# Fitting a nanobody to an HD-superfamily phosphohydrolase

How do we cover a surface where oily side chains sit among charged ones? Burying a hydrocarbon is usually favorable, while taking water away from a charge has a price. That is the problem at this site, a patch of helices and loops on a predicted metal-dependent phosphohydrolase of the HD superfamily, from Sphingobacteriaceae.

Here is the target: MKHAFLFLLVMATTLANAVADDGARLKATYLEILKPYGADEALLDRCWEEVVEAYTGPRRHYHNLEHLANFERHLHSCKDSLEDFETAYLAMIYHDVVYFTTDGTNEDQSAAFADRHLALLGYPADKVARCHALIMATKTHAGSTDSDTNYFVDADMAILGADPAAYQRYVANIRQEYGASPQFDRGRQRVLQHFLDMDRLFKTDLFFDRFEKQARKNIAAELRSLQAN

And here is our starting binder, a nanobody: EVQLVESGGGLVQPGGSLTLSCAASGSSIDKYVMAWYRQAPGKKRELVAGIYKLGATAYMDSVKGRFTISRDNAKNSVYLQMNSLRAEDTAVYYCAAFKGMRLDGDPDYWGQGTLVTVSS

Co-folded model of the target and the binder:
Amino acid sequence: MKHAFLFLLVMATTLANAVADDGARLKATYLEILKPYGADEALLDRCWEEVVEAYTGPRRHYHNLEHLANFERHLHSCKDSLEDFETAYLAMIYHDVVYFTTDGTNEDQSAAFADRHLALLGYPADKVARCHALIMATKTHAGSTDSDTNYFVDADMAILGADPAAYQRYVANIRQEYGASPQFDRGRQRVLQHFLDMDRLFKTDLFFDRFEKQARKNIAAELRSLQAN
Amino acid sequence: EVQLVESGGGLVQPGGSLTLSCAASGSSIDKYVMAWYRQAPGKKRELVAGIYKLGATAYMDSVKGRFTISRDNAKNSVYLQMNSLRAEDTAVYYCAAFKGMRLDGDPDYWGQGTLVTVSS
């Protein structure tokens, strides 16, 4: 009994440290990108505090710092293909900062949140507009004539092509955020069927070659599971 | 700890406008994320709009483009400008404050509410 309790406490502490390490790394890169534009260090810290609080909210079972850390890894994997890595990185940081499960304008509002912060921090207006457009592209994940947009939306969608265990964790976390219901299940089925009907999920060859096949397997399996209920 | 008092509610025709005010006392609102909630008869209390300490805002879909939240830290007040009002906007409106920086949790402080009725 005491050894099992101590083991569980150690496991909980280790998980908390992993989340804190993601936050620290994300913060360090955020500061590195923005400091050259002359932002006051105290204002940078205040902006970051608002961002991290949003992603550590008690209802953030998927749309949290771990999601950002995974997205970051995917952006690094295509960094040499990105024309404006720093703007893509900032768009990743802000893209889910506003997230309400009953709201269809999360991306619009996250983009406006980014506009406010980045303007205060002295980020150039044309790059703020580019960040806004990248965030808006996560609304539909539609293909674009802009290469950075295609890499960005692919990186956001890469979880669909994860190994089955990681995909199942993602599904469980999304379901927990929305508060599992028949309405959620019906909406989820429609979204999954839409993805299967698309000619390709991933817009770039890099992400398509890596993730498309597994994503279609994952989505089909989840759809069968939802239809059996 | 902060005390919140709403004012500005009333009867208004569809398509009309109304400004709600929330006066805070006991603490400065610059320490809080501020929000407006509403509760229509027979419904749950729902977030309408929020405003972060640095002025970023968030709105529910049903009010976006029609309602504007603002804060004036010098006057220790929060406002909700409501335009293009509809019958479904009829509710008791509550000012709320969050001690942390989280809008998606439960508020720590509530006002007593002000009634808005949209009726022809």

Every structure and every effect on binding here comes from computation, not experiment. Residues are numbered sequentially along each chain, without an antibody numbering scheme. We compare each design with the best so far, which we call the parent sequence.

## M to K at position 101

The predicted affinity conferred by M to K at position 101, in CDR3, trails that of the parent sequence. Methionine lies against the target's E49, E50 and E53, whereas lysine reaches only E53. A positive charge looks attractive beside three glutamates, but no salt bridge appears, so packing is apparently lost with nothing in return. We keep methionine.

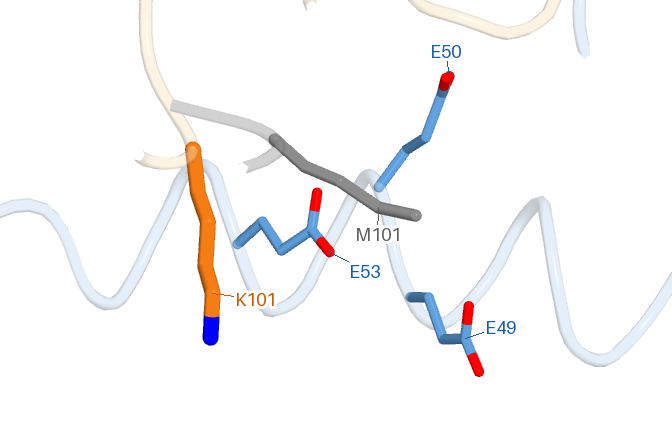
M to K at position 101, with the old side chain in gray, the new one in orange, and the target's E49, E50 and E53 in blue. The close-ups each come from a single predicted structure, whose polar contacts are dashed; the description keeps to bonds found in a majority of the models.

## A to Y at position 56, R to L at 102, D to Q at 104, D to E at 106

Modelled binding after these four replacements is far worse than that of the parent sequence. In the parent, binder A56 in CDR2 rests against the target's F113 and R116. In CDR3, R102 and D104 form salt bridges with target E53 and R60, while D106 has no lasting contact. The variant cannot be placed reliably. Crowding and lost charge pairs are both plausible, but we cannot single out a cause, and we keep none of the four.

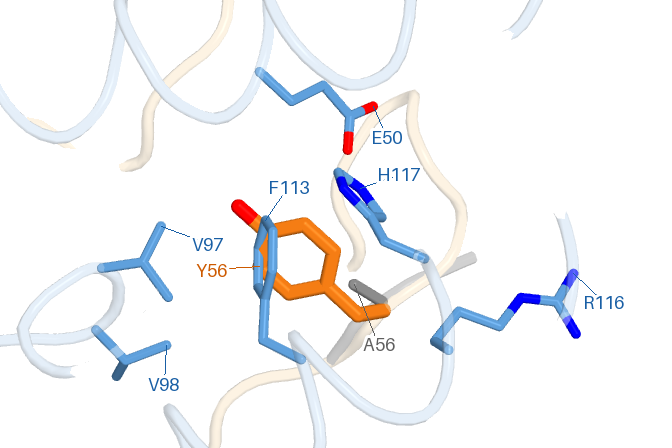
A to Y at position 56, overlaid on the parent's pose, near target F113, R116 and H117.

## A to L at position 56, M to K at 101, L to W at 103, D to W at 104

With these replacements in place, the target is predicted to be engaged far less well than by the parent sequence. Binder L103 originally touches target F100, and its neighbor D104 bonds to target R59 and R60. Two tryptophans add much bulk there, position 56 grows too, and the lysine is already unfavorable alone. No dependable pose emerges to separate these effects, and the parent stands.

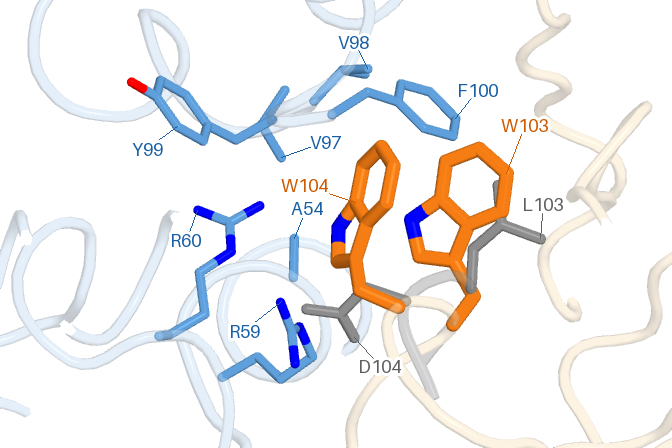
L to W at position 103 and D to W at 104, near target R59, R60 and F100.

## A to V at position 58

The expected effect of A to V at position 58, in CDR2, is stronger binding. Alanine touches only the target's F100, while valine also reaches V98 and Q109. Its two extra methyl groups probably fill spare room on a largely nonpolar patch. The gain comes even though binder D104 loses its salt bridge to target R60. We carry valine forward.

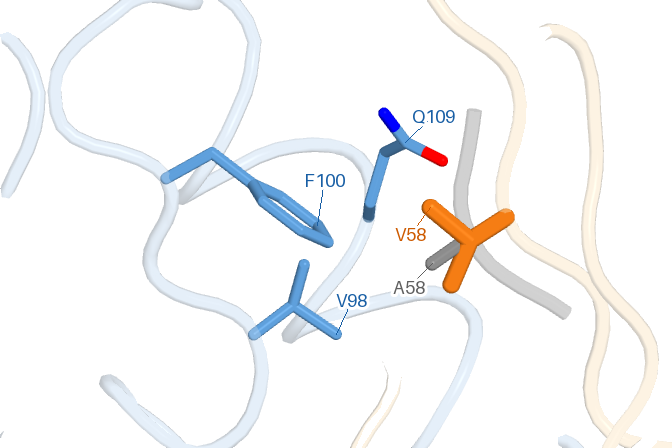
A to V at position 58, with target V98, F100 and Q109.

## Y to F at position 52

What happens to computed binding with Y to F at position 52 is that it stays about where it was. Both rings at this CDR2 position lie against the target's E50 and F113, which suggests that the hydroxyl adds little. Binder R102 loses contact with target P58 at no evident cost. The parent sequence stays as it is.

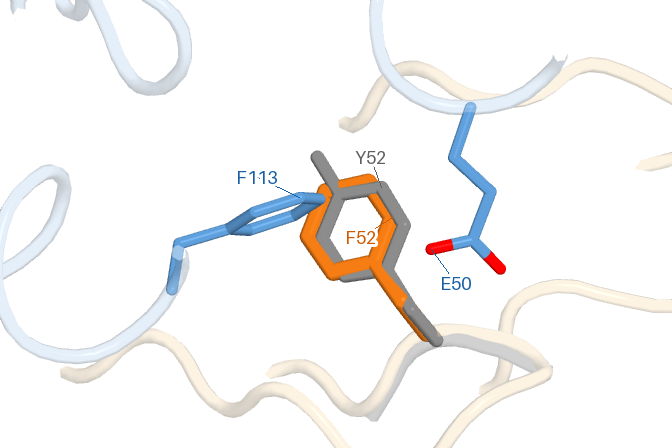
Y to F at position 52, beside target E50 and F113.

## L to K at position 54

The predicted affinity with L to K at position 54 falls far below that of the parent sequence. This CDR2 leucine nestles against the target's R46, C47 and E50, with backbone hydrogen bonds to E50 and R116. The lysine variant has no trustworthy pose. My inference is that this spot, despite its charged neighbors, suits a hydrocarbon and makes an ammonium group costly to bury. Leucine stays.

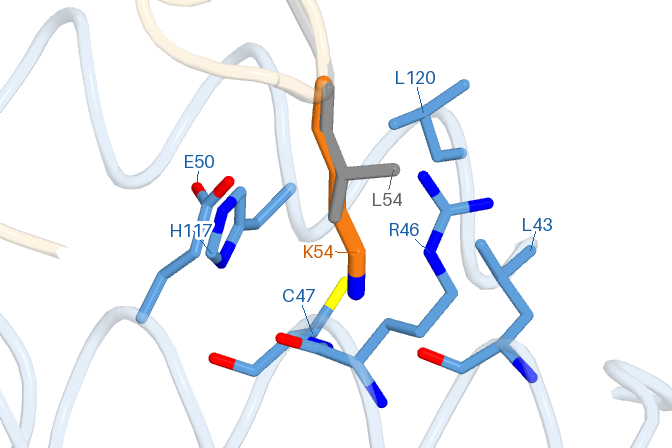
L to K at position 54, overlaid on the parent's pose, among target L43, R46, C47 and E50.

## V to E at position 58

Binding after V to E at position 58 is modelled as far worse than that of the parent sequence. Glutamate still touches the target's V98 and F100 but loses Q109, and binder M60 comes away from target F100. A carboxylate here probably sheds water without finding a partner, which fits the preference for valine over alanine on a nonpolar patch. We retain valine.

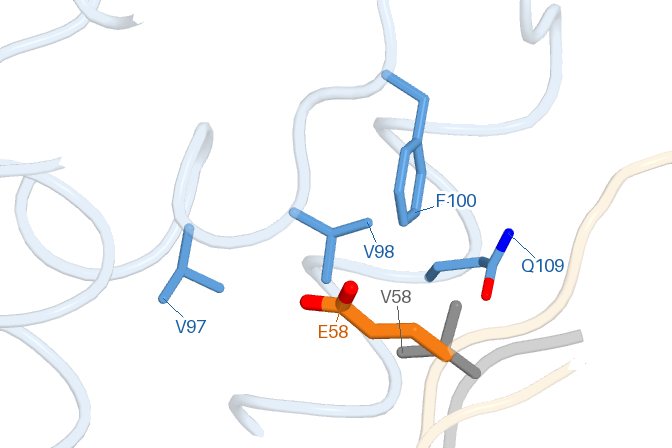
V to E at position 58, with target V97, V98, F100 and Q109.

## Y to R at position 52

With Y to R at position 52, we expect the target to be held less well than by the parent sequence. Arginine keeps the contacts with target E50 and F113 but forms no salt bridge. Elsewhere, binder K64 trades a salt bridge to target D108 for contact with Q109, binder M60 leaves target F100, and binder R102 gains a hydrogen bond to target T56. Since tyrosine and phenylalanine fare alike, an aromatic ring seems the better partner for target F113. We drop this replacement.

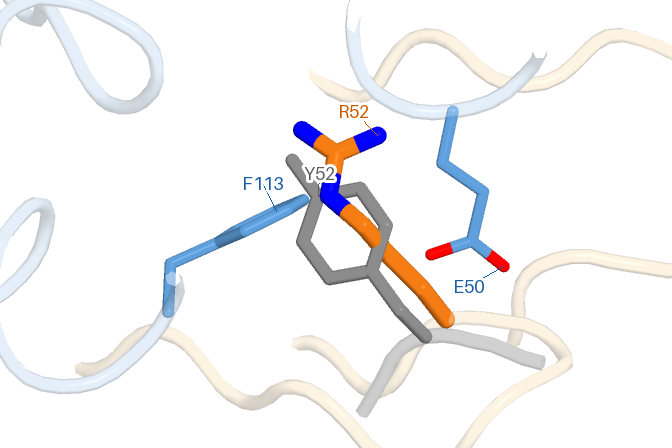
Y to R at position 52, beside target E50 and F113.

## I to F at position 29, Y to F at 52, K to R at 53, R to H at 102

The computed effect of these four replacements is that binding gets stronger. In CDR2, R53 keeps lysine's backbone hydrogen bond to target E50 and adds a salt bridge to target E53. Binder H102 gives up arginine's salt bridge to that glutamate, bonds to its backbone instead, and lies against target A54, G57 and P58. Binder F52 touches target F113 but no longer E50, while position 29, in CDR1, has no stable contact before or after.

Binder M101 also shifts, gaining target A54 and F113 and losing E49, and framework D61 loses contacts with target T105. The rearranged bonding around target E53 may explain the gain, but no single replacement can take the credit. All four go forward.

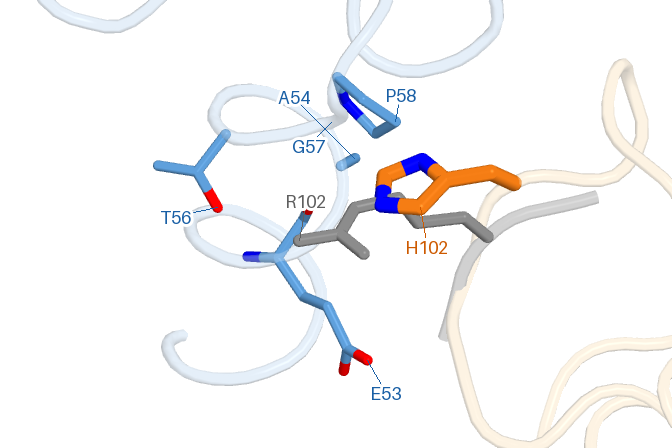
R to H at position 102, with target E53, A54, G57 and P58.

## D to I at position 104

With D to I at position 104, predicted binding goes down sharply. In this parent, the aspartate makes a salt bridge and a backbone hydrogen bond to target R59 and touches target F100. Isoleucine keeps only that last contact. Binder L47 and M60 also lose target F100, and binder Y59 loses its backbone bond to target Q109. Removing the acid seems to unsettle the wider interface, so we keep aspartate.

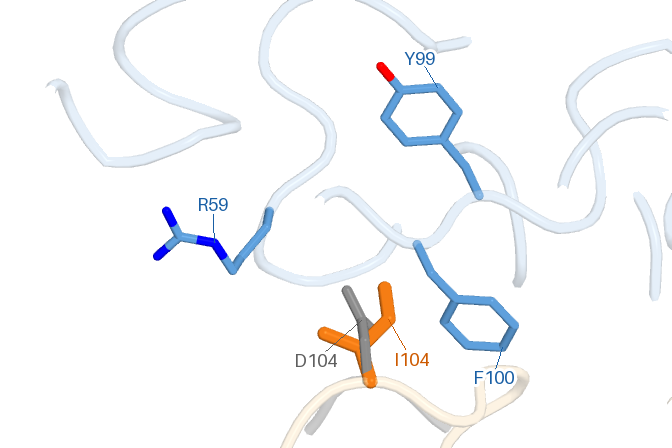
D to I at position 104, with target R59, Y99 and F100.

## G to L at position 105

The modelled affinity conferred by G to L at position 105, in CDR3, exceeds that of the parent sequence. Glycine only grazes the target's R59. Leucine settles against both P58 and R59, plausibly using the proline ring and the arginine's hydrocarbon stem as a nonpolar ledge. Binder M101 also gains a backbone hydrogen bond to target E53. Leucine joins the parent sequence.

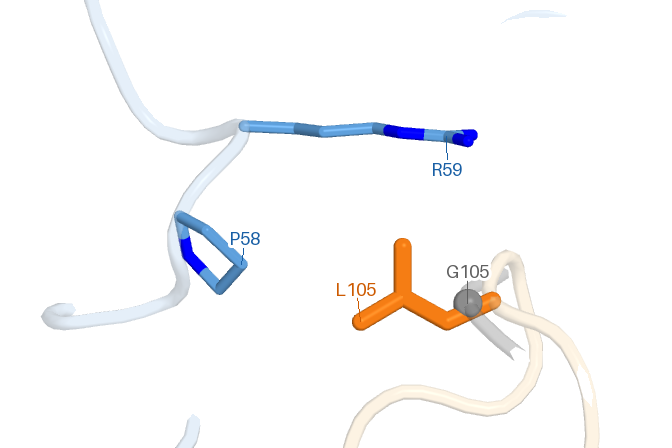
G to L at position 105, beside target P58 and R59.

## D to E at position 104

Predicted binding after D to E at position 104 is roughly on par with that of the parent sequence. Glutamate still touches target F100 but loses the backbone bond to target R59, and binder R53 loses its bond to target E50. Notice that isoleucine also touches only F100, yet fares far worse. Direct contacts do not explain the difference, though a negative charge near the target's arginines might. Aspartate remains.

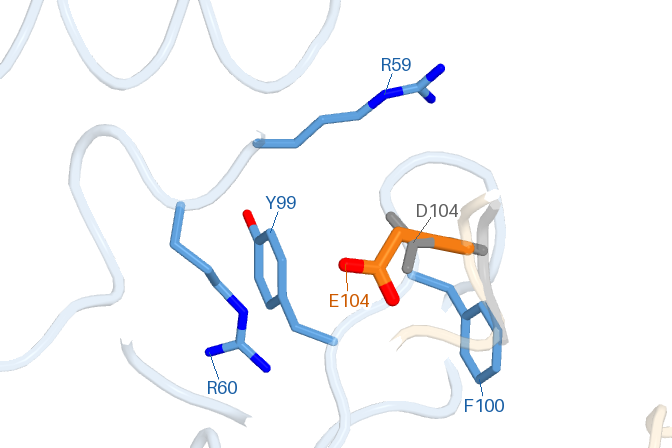
D to E at position 104, with target R59, R60 and F100.

## F to H at position 52, L to P at 54, Y to H at 59, L to F at 103

With these replacements, the target is expected to be engaged far more weakly than by the parent sequence. In the parent, binder F52 meets target V98 and F113, binder L103 meets target F100, and binder L54 and Y59 make backbone bonds to target R116 and Q109. Proline could distort CDR2, but with four changes and no credible pose, that is conjecture. We keep the parent.

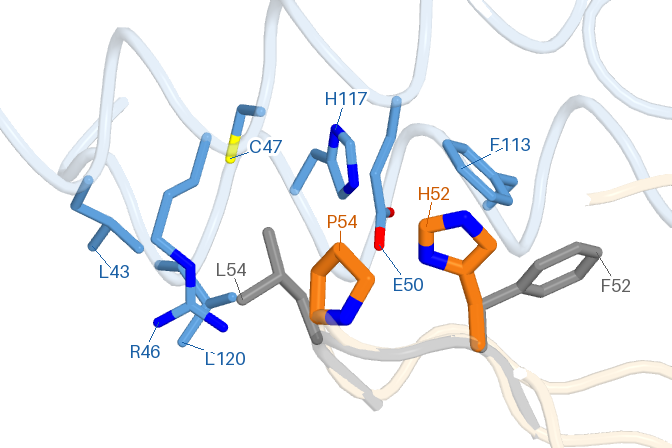
L to P at position 54 and F to H at 52, overlaid on the parent's pose, near target R46, C47, E50 and F113.

## L to V at position 54, A to V at 56, Y to S at 59, D to G at 104

The predicted effect of these replacements is much weaker binding, again without a reliable pose. Valine may fall short of target R46, C47 and E50 at position 54, yet crowd target F113 and R116 at position 56. Serine alters the residue bonded to target Q109, and glycine removes the acid near target R59. We cannot apportion the loss, and none is kept.

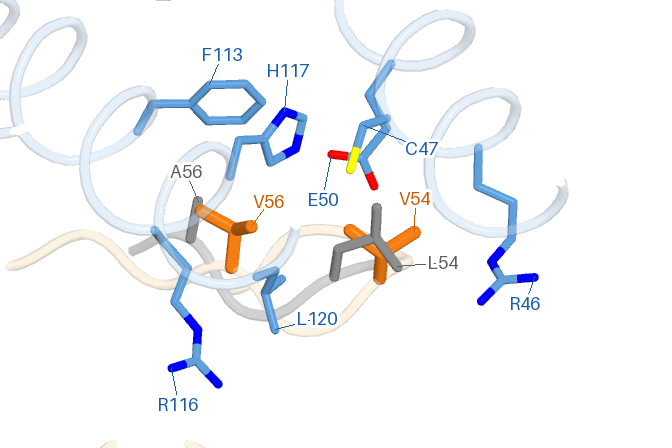
L to V at position 54 and A to V at 56, near target C47, E50, F113 and R116.

## The resulting binder and what the target asks of it

The best design is the one that adds G to L at position 105. It also carries I to F at 29, Y to F at 52, K to R at 53, A to V at 58 and R to H at 102. Its interface is modelled with confidence, and its predicted binding is far better than at the start.

Here is its sequence: EVQLVESGGGLVQPGGSLTLSCAASGSSFDKYVMAWYRQAPGKKRELVAGIFRLGATVYMDSVKGRFTISRDNAKNSVYLQMNSLRAEDTAVYYCAAFKGMHLDLDPDYWGQGTLVTVSS

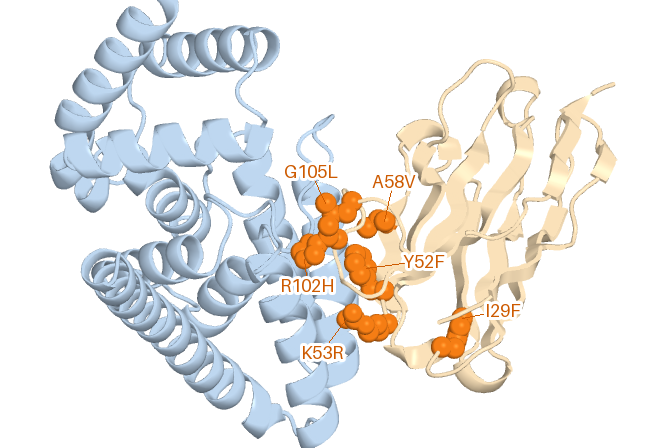
The whole final complex, with the target in pale blue, the binder in pale orange, and side chains that differ from the start as orange spheres.

The predictions favor an interface carried by CDR2 and CDR3. In CDR2, that means phenylalanine or tyrosine at 52 against target F113, leucine at 54 against target C47, and valine at 58 by target V98. In CDR3, it means methionine at 101, an acid at 104, and leucine at 105 on target P58 and R59. Binder R53 and H102 supply polar bonds to target E53, though they are supported only as part of a group. Likewise, alanine at 56 and leucine at 103 look prudent, but larger residues appear there only alongside other replacements.

The predictions disfavor a hydrophobic replacement for the acid at 104, and they disfavor the charged replacements at 52, 54, 58 and 101. On this surface, they suggest keeping good nonpolar packing even where an opposite charge lies close by.